Shaping a minibinder against a DUF4806 domain-containing protein

The target, from Psylliodes chrysocephalus: MYKRKRSSTWYRRVKRETEQFVFDQIPITTPDGLAYIESLIAEKTSFNLLLTDFSRLGAANYKELIRRIMRQLMTDSVAKLYSVHGHKGKTSFSKTTCFRAVIGAVQIHNRNVTSKDVELVMGQWLAKASERLKKTSLEETNRNGNDLE

The starting binder, 93 residues long: MDLEEFIQAIIQILAEHKPGEDDEEEIEELKAQLRKRLKGTVNEKEIAKALFNFFKEQGFSDEEAKEVISLTFLLAKGELIKKELKEKKKKKQ

Backbone model:
Amino acid sequence: MYKRKRSSTWYRRVKRETEQFVFDQIPITTPDGLAYIESLIAEKTSFNLLLTDFSRLGAANYKELIRRIMRQLMTDSVAKLYSVHGHKGKTSFSKTTCFRAVIGAVQIHNRNVTSKDVELVMGQWLAKASERLKKTSLEETNRNGNDLE
Amino acid sequence: MDLEEFIQAIIQILAEHKPGEDDEEEIEELKAQLRKRLKGTVNEKEIAKALFNFFKEQGFSDEEAKEVISLTFLLAKGELIKKELKEKKKKKQ
Repeated sequence: MYKRKRSSTWYRRVKRETEQFVFDQIPITTPDGLAYIESLIAEKTSFNLLLTDFSRLGAANYKELIRRIMRQLMTDSVAKLYSVHGHKGKTSFSKTTCFRAVIGAVQIHNRNVTSKDVELVMGQWLAKASERLKKTSLEETNRNGNDLE
Repeated sequence: MDLEEFIQAIIQILAEHKPGEDDEEEIEELKAQLRKRLKGTVNEKEIAKALFNFFKEQGFSDEEAKEVISLTFLLAKGELIKKELKEKKKKKQ
């Protein structure tokens, strides 16, 4: 009984530290960062930690949940390099384990949402990444006119 | 990957997260026990098997032992990667 409680605490401490470590790798800011997170979540336990934490993000509906997850997962500088299926010279996001994690996370609490429903919203979000990046760059330029970066 | 550095990272992670308020001597005894169990291992599979036996002796269920080993390996690899990146930065300076 006493050993079982201590072993459970040891396990939970390592699990919590691992969860923090995985989350410290996001948002992904470079393609090398994506490759790194992909290697981490190829392992089932790490994948489930990420998926579970994504599923717990608060949102009004599944579409907003997808957008919150994607903003947490990667910057627009990375997002602009991807499309779901790799059209127009972009890299396919659908081939990544991160893609599977997003779909799984959404479906945990939105059981009627299909993989195709998630793909559509994700694809729209990815497609707008360059536009969002231009908008952010303009806003930073205005801000930096008053402050040092 | 340097297997000895990997083993040392594993031992450090497990010692850091051990429950209870152990003094330095008890922590060093744990580290020594782990070093002894991992002595002569030549790959991740052998390390995992030795650690599984260790955690079963500590009262872990089969599932908890397997999962804590997987998680510890991930943390240890992450620390080695961070160390390698620091060394590359230092050489470029």

The site is mostly helical. The target's Trp10 is surrounded by residues from the binder's first three helices and their loops. The binder's fourth helix runs past the target's Tyr11, Thr18 and Phe21 and on to Tyr36. All structures and binding outcomes here are computed predictions, and none comes from an experiment. Each mutant is made from, and compared with, the best design so far, called the baseline.

The binder's Leu75, in helix 4, rests against the target's Glu17, Thr18 and Phe21. What is the verdict on L75I?

Result: Predicted to be detrimental. Ile75 keeps Thr18 but loses Glu17 and Phe21. Isoleucine branches nearer the backbone than leucine, and that shape probably suits this patch less well.

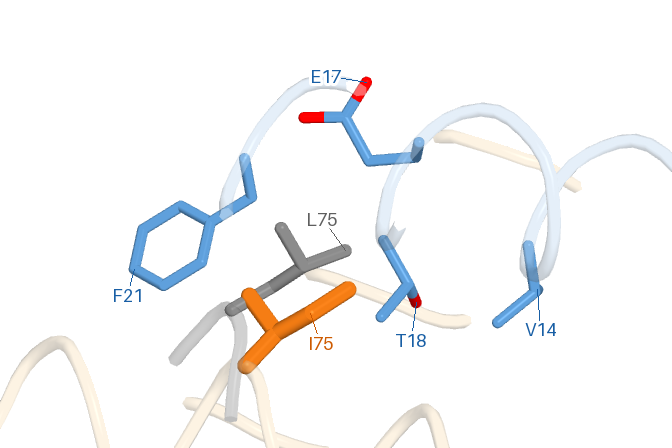
L75I near the target's Glu17, Thr18 and Phe21, with the old side chain gray, the new one orange and target residues blue. Only one of the repeated predictions is pictured each time, with dashes for its possible hydrogen bonds; only those that persist from model to model count as bonds in the text.

The binder's Glu67, also in helix 4, lies against the target's Tyr11 and hydrogen-bonds to it. What would you expect E67L to do to binding?

Result: It is predicted to weaken it greatly. Leu67 still touches Tyr11, but its hydrocarbon side chain cannot form the hydrogen bond. That polar link appears to be worth more than extra hydrophobic surface.

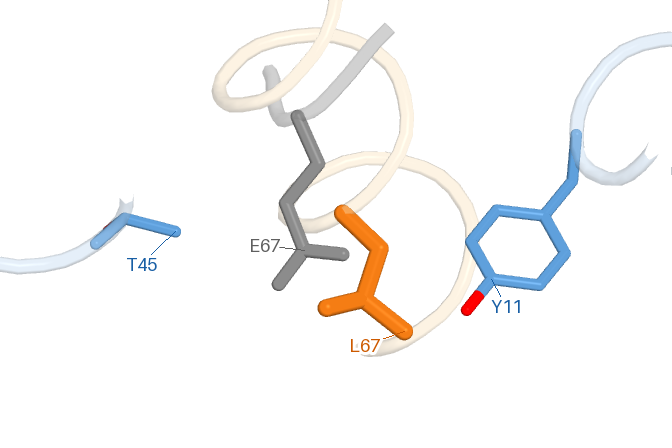
E67L with the target's Tyr11 and Thr45.

L75F puts an aromatic ring where the binder's leucine meets the target's Glu17, Thr18 and Phe21. Is this mutant at least as good as the baseline?

Result: No, it is predicted to fall far short. The complex has no reliable modelled arrangement, so there are no new contacts to interpret. The ring may be too bulky; together with L75I, this suggests a space closely fitted to leucine.

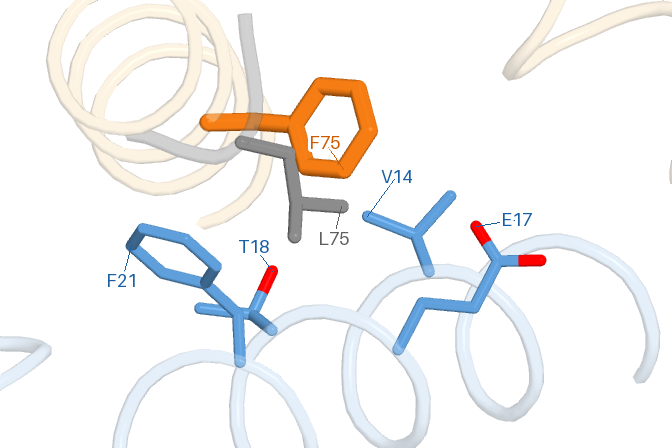
L75F with the target's Val14, Glu17, Thr18 and Phe21.

The binder's Pro19, in the loop after helix 1, sits against the target's Arg6, Thr9 and Trp10. What is the consequence of P19R for predicted binding?

Result: Sharply reduced binding is predicted. Arg19 finds no lasting contact, and the neighbouring Lys18 loses its backbone hydrogen bond to the target's Arg13. Proline probably holds the loop in shape, whereas arginine is flexible and brings positive charge to an already positive stretch of the target.

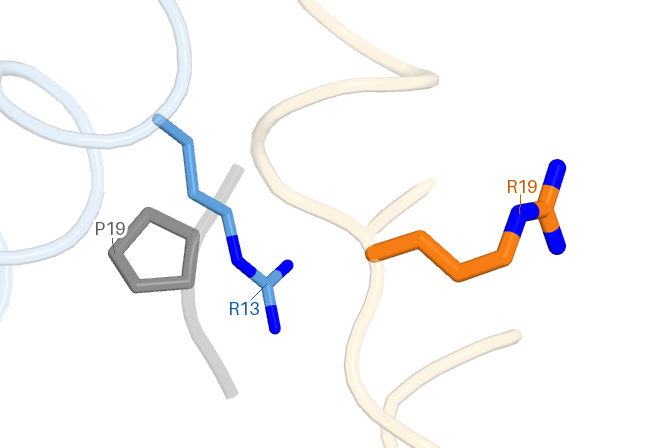
P19R near the target's Arg13, with the earlier binder laid onto the new pose.

The binder's Leu71, in helix 4, touches the target's Lys15, Thr18 and Thr45. Is the L71I mutant predicted to bind more weakly than the baseline, or more strongly?

Result: More weakly, according to the prediction. Ile71 keeps Lys15 and Thr18, adds Tyr11 and Val14, and makes a backbone hydrogen bond to Thr18. However, it loses Thr45, and the binder's Glu67 loses its hydrogen bond to the target's Tyr11. The altered packing may cost more than the new contacts repay.

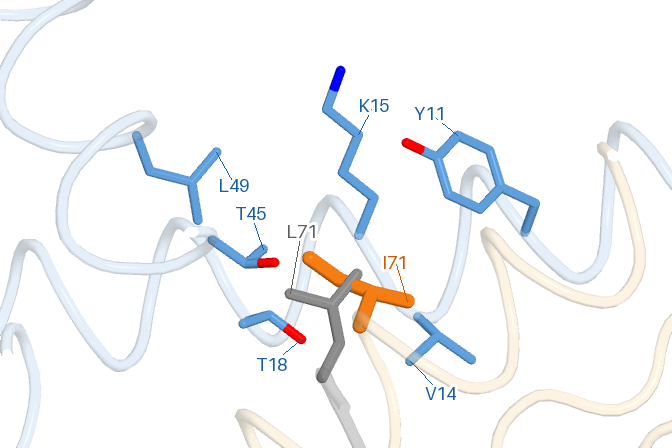
L71I with the target's Tyr11, Val14, Lys15, Thr18 and Thr45.

P19K places lysine in the binder's loop, where proline contacts the target's Arg6, Thr9 and Trp10. What is the verdict on this mutation?

Result: Detrimental, by prediction. Lys19 only grazes the target's Arg13, and the backbone hydrogen bond from the binder's Lys18 to that residue again disappears. The decline is smaller than with arginine, but a flexible, positive side chain again seems a poor substitute for proline.

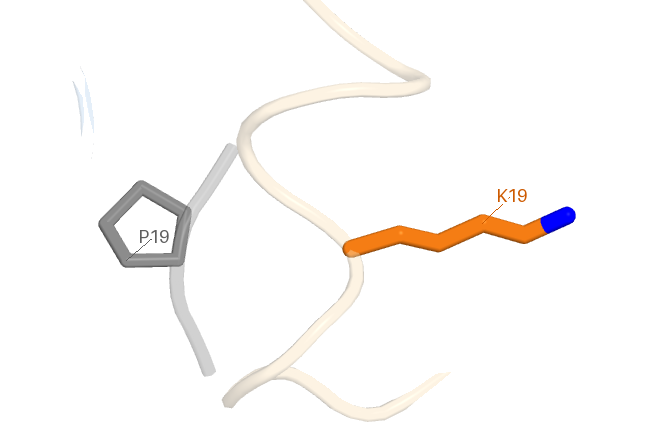
P19K, with the earlier binder laid onto the new pose.

The binder's Leu85, far along helix 4, has no consistent contact with the target. What would you expect L85M to do to binding?

Result: It is predicted to strengthen it. Met85 reaches the target's Tyr36, and the binder's Gly78 gains a backbone hydrogen bond to the same residue. Methionine's longer, unbranched side chain can plausibly bend to meet the aromatic ring. L85M joins the baseline.

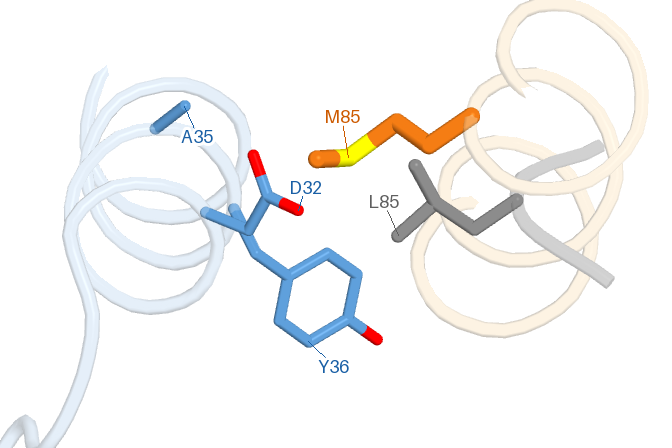
L85M with the target's Asp32, Ala35 and Tyr36, the earlier binder laid onto the new pose.

The binder's Met85 now lies against the target's Tyr36. Does M85F match or beat the baseline?

Result: No, it falls short in the prediction. Phe85 does not hold a contact with the target, and the salt bridge between the binder's Lys89 and the target's Asp32 is lost. A rigid ring apparently cannot settle where methionine does.

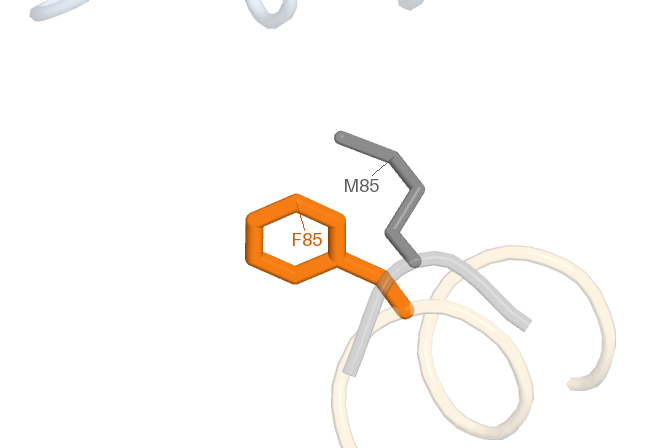
M85F, with the earlier binder laid onto the new pose.

The binder's His17, in helix 1, touches the target's Arg13, Val14 and Glu17. The binder's Pro19 meets the target's Arg6, Thr9 and Trp10, with a backbone hydrogen bond to Arg6. What follows for predicted binding when H17Y and P19W are combined?

Result: Predicted binding is greatly reduced. Tyr17 loses Arg13, while Trp19 keeps proline's neighbours but not the hydrogen bond. The binder's Lys89 also loses its salt bridge to the target's Asp32. The larger rings may shift the binder, though neither mutation can be blamed individually.

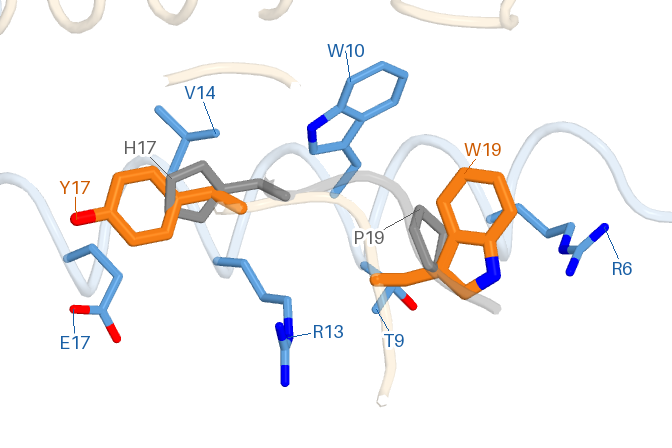
H17Y and P19W with the target's Arg6, Thr9, Trp10, Arg13, Val14 and Glu17.

P19A removes the binder's proline beside the target's Arg6, Thr9 and Trp10. With it comes V68P, replacing a helix 4 valine that touches the target's Tyr11 and Val14. Is this mutant expected to bind more weakly or more strongly?

Result: Far more weakly, the prediction says. Ala19 makes no stable contact, and Pro68 keeps only Tyr11. Backbone hydrogen bonds from the binder's Leu14 and Lys18 to the target's Trp10 and Arg13 also go. Losing proline may loosen the loop and adding it may distort the helix, but the effects cannot be separated.

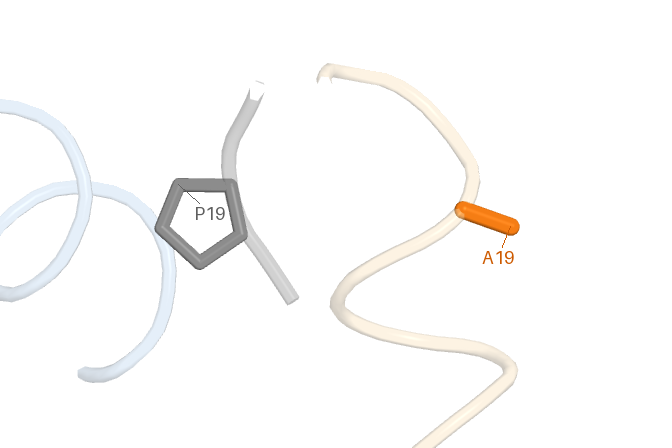
P19A from the double mutant, with the earlier binder laid onto the new pose.

In this baseline the binder's Val68 touches the target's Tyr11 and Val14, and the binder's Leu71 touches the target's Lys15 and Thr18. What is the verdict on V68T with L71Y?

Result: Predicted to be beneficial. Thr68 keeps Val14, while Tyr71 keeps Lys15 and Thr18 and reaches Thr45. The binder's Glu64 gains a hydrogen bond to the target's Ser8, and the binder's Lys77 a salt bridge to the target's Glu43. Tyrosine may usefully span the two target helices, although neither mutation is tested alone. Both join the baseline.

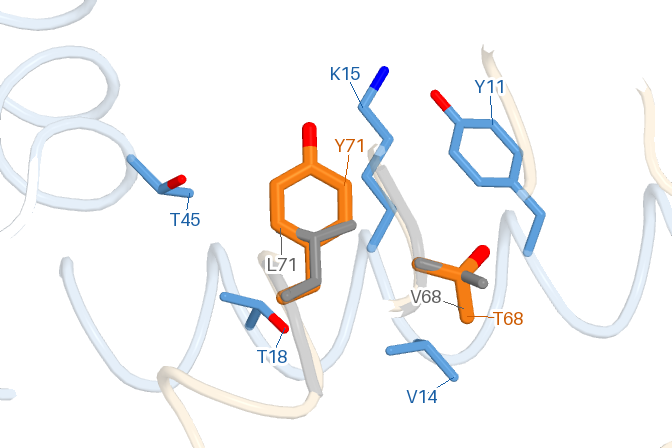
V68T and L71Y with the target's Tyr11, Val14, Lys15, Thr18 and Thr45.

The binder's Met85 now nestles against the target's Asp32, Ala35 and Tyr36. What would you expect from M85Q?

Result: Predicted binding weakens a great deal. Gln85 keeps none of these contacts reliably. The binder's Ile81 loses the target's Ser39, and its Lys89 loses the salt bridge to the target's Asp32. Glutamine resembles methionine in length and flexibility, so the position seems to need nonpolar character as well.

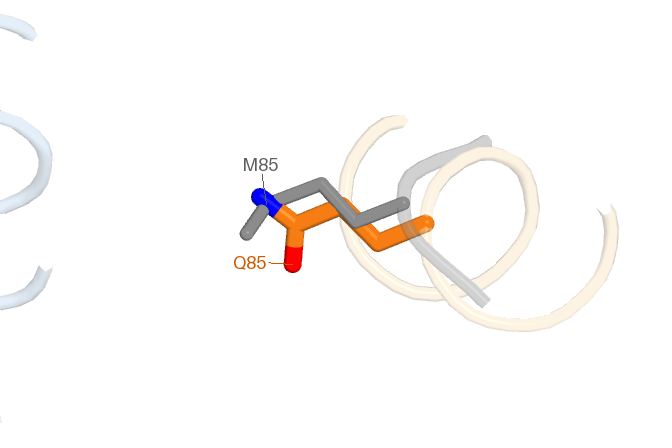
M85Q, with the earlier binder laid onto the new pose.

The binder's Asp22, a loop residue, forms a salt bridge with the target's Arg6. Is D22F at least as good as the baseline?

Result: No, the prediction puts it far below. The mutant's placement on the target is too uncertain to describe. Phenylalanine cannot form the salt bridge, which is a plausible cause, though a disturbed loop could also contribute.

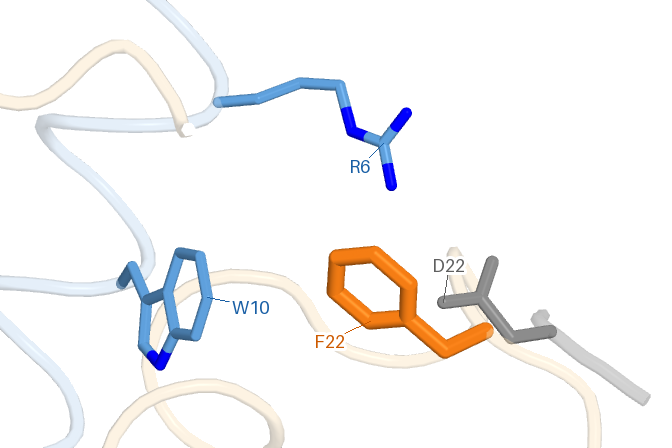
D22F with the target's Arg6 and Trp10, the mutant laid onto the earlier design's pose.

The binder's Lys82, in helix 4, leans on the target's Tyr36. What is the consequence of K82R for predicted binding?

Result: Predicted binding is essentially unaltered. Arg82 keeps Tyr36 and adds a hydrogen bond to the target's Gln25. Either long, positive side chain seems to serve, and the new bond brings no clear gain. The baseline keeps lysine.

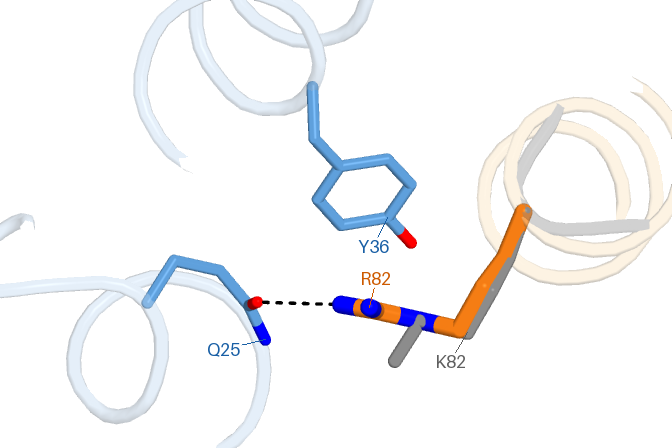
K82R with the target's Gln25 and Tyr36.

The binder's Leu74, in helix 4, contacts the target's Thr18, Leu40 and Ser46. Is the L74V mutant predicted to bind more weakly than the baseline, or more strongly?

Result: More strongly, according to the prediction. Val74 keeps Thr18 and trades Leu40 and Ser46 for Phe21 and Thr45. The binder's Tyr71 gains the target's Leu49 and a backbone hydrogen bond to its Thr18. The smaller side chain may let the helix seat better, outweighing the lost salt bridge between the binder's Lys77 and the target's Glu43. L74V joins the baseline.

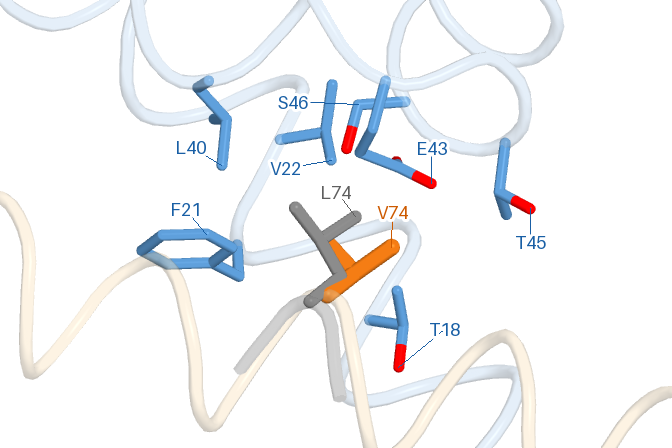
L74V with the target's Thr18, Phe21, Leu40, Thr45 and Ser46.

The binder's Gly59, in the loop before helix 4, makes a backbone hydrogen bond to the target's Ser7. What is the verdict on G59F?

Result: Neutral, as predicted binding stays about the same. Phe59 preserves the bond, which needs no particular side chain, and touches the target's Lys3. This peripheral contact seems to add little, and the baseline keeps glycine.

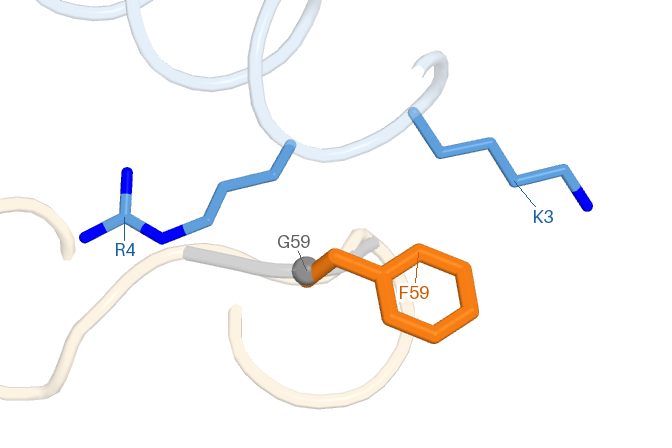
G59F with the target's Lys3 and Arg4.

The best design carries V68T, L71Y, L74V and L85M. It is predicted to bind far better than the starting binder, with a confidently modelled interface.

Its sequence: MDLEEFIQAIIQILAEHKPGEDDEEEIEELKAQLRKRLKGTVNEKEIAKALFNFFKEQGFSDEEAKETISYTFVLAKGELIKKEMKEKKKKKQ

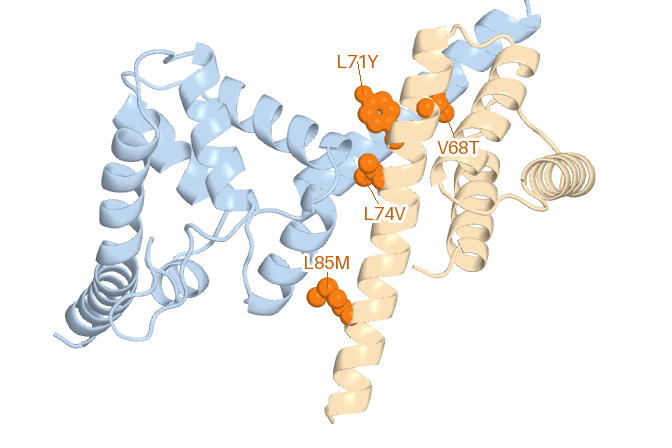
The whole final complex, with the target pale blue, the binder pale orange and the changed side chains as orange spheres.

Around the target's Trp10, the predictions favor keeping the enclosure that includes the binder's Pro19, Leu30, Phe54 and Phe60. Every mutant lacking Pro19 fares worse, including those with only arginine or lysine substituted. The predictions also favor acidic side chains at binder position 22, near the target's Arg6, and at position 67, for a hydrogen bond to the target's Tyr11. The hydrophobic replacement tried at each is predicted to be very costly.

Along helix 4, the predictions favor a precise fit over added bulk. Against the target's Thr18, Phe21 and Thr45, that means tyrosine at binder position 71, paired with threonine at 68, a compact valine at 74 and leucine at 75. Isoleucine at 71 or 75 and phenylalanine at 75 are best avoided. At the target's Tyr36, the predictions favor a flexible, nonpolar methionine at binder position 85 over leucine, phenylalanine or glutamine, with the binder's Lys89 paired to the target's Asp32. Binder positions 59 and 82 tolerate the changes tried, but their added contacts bring no predicted advantage.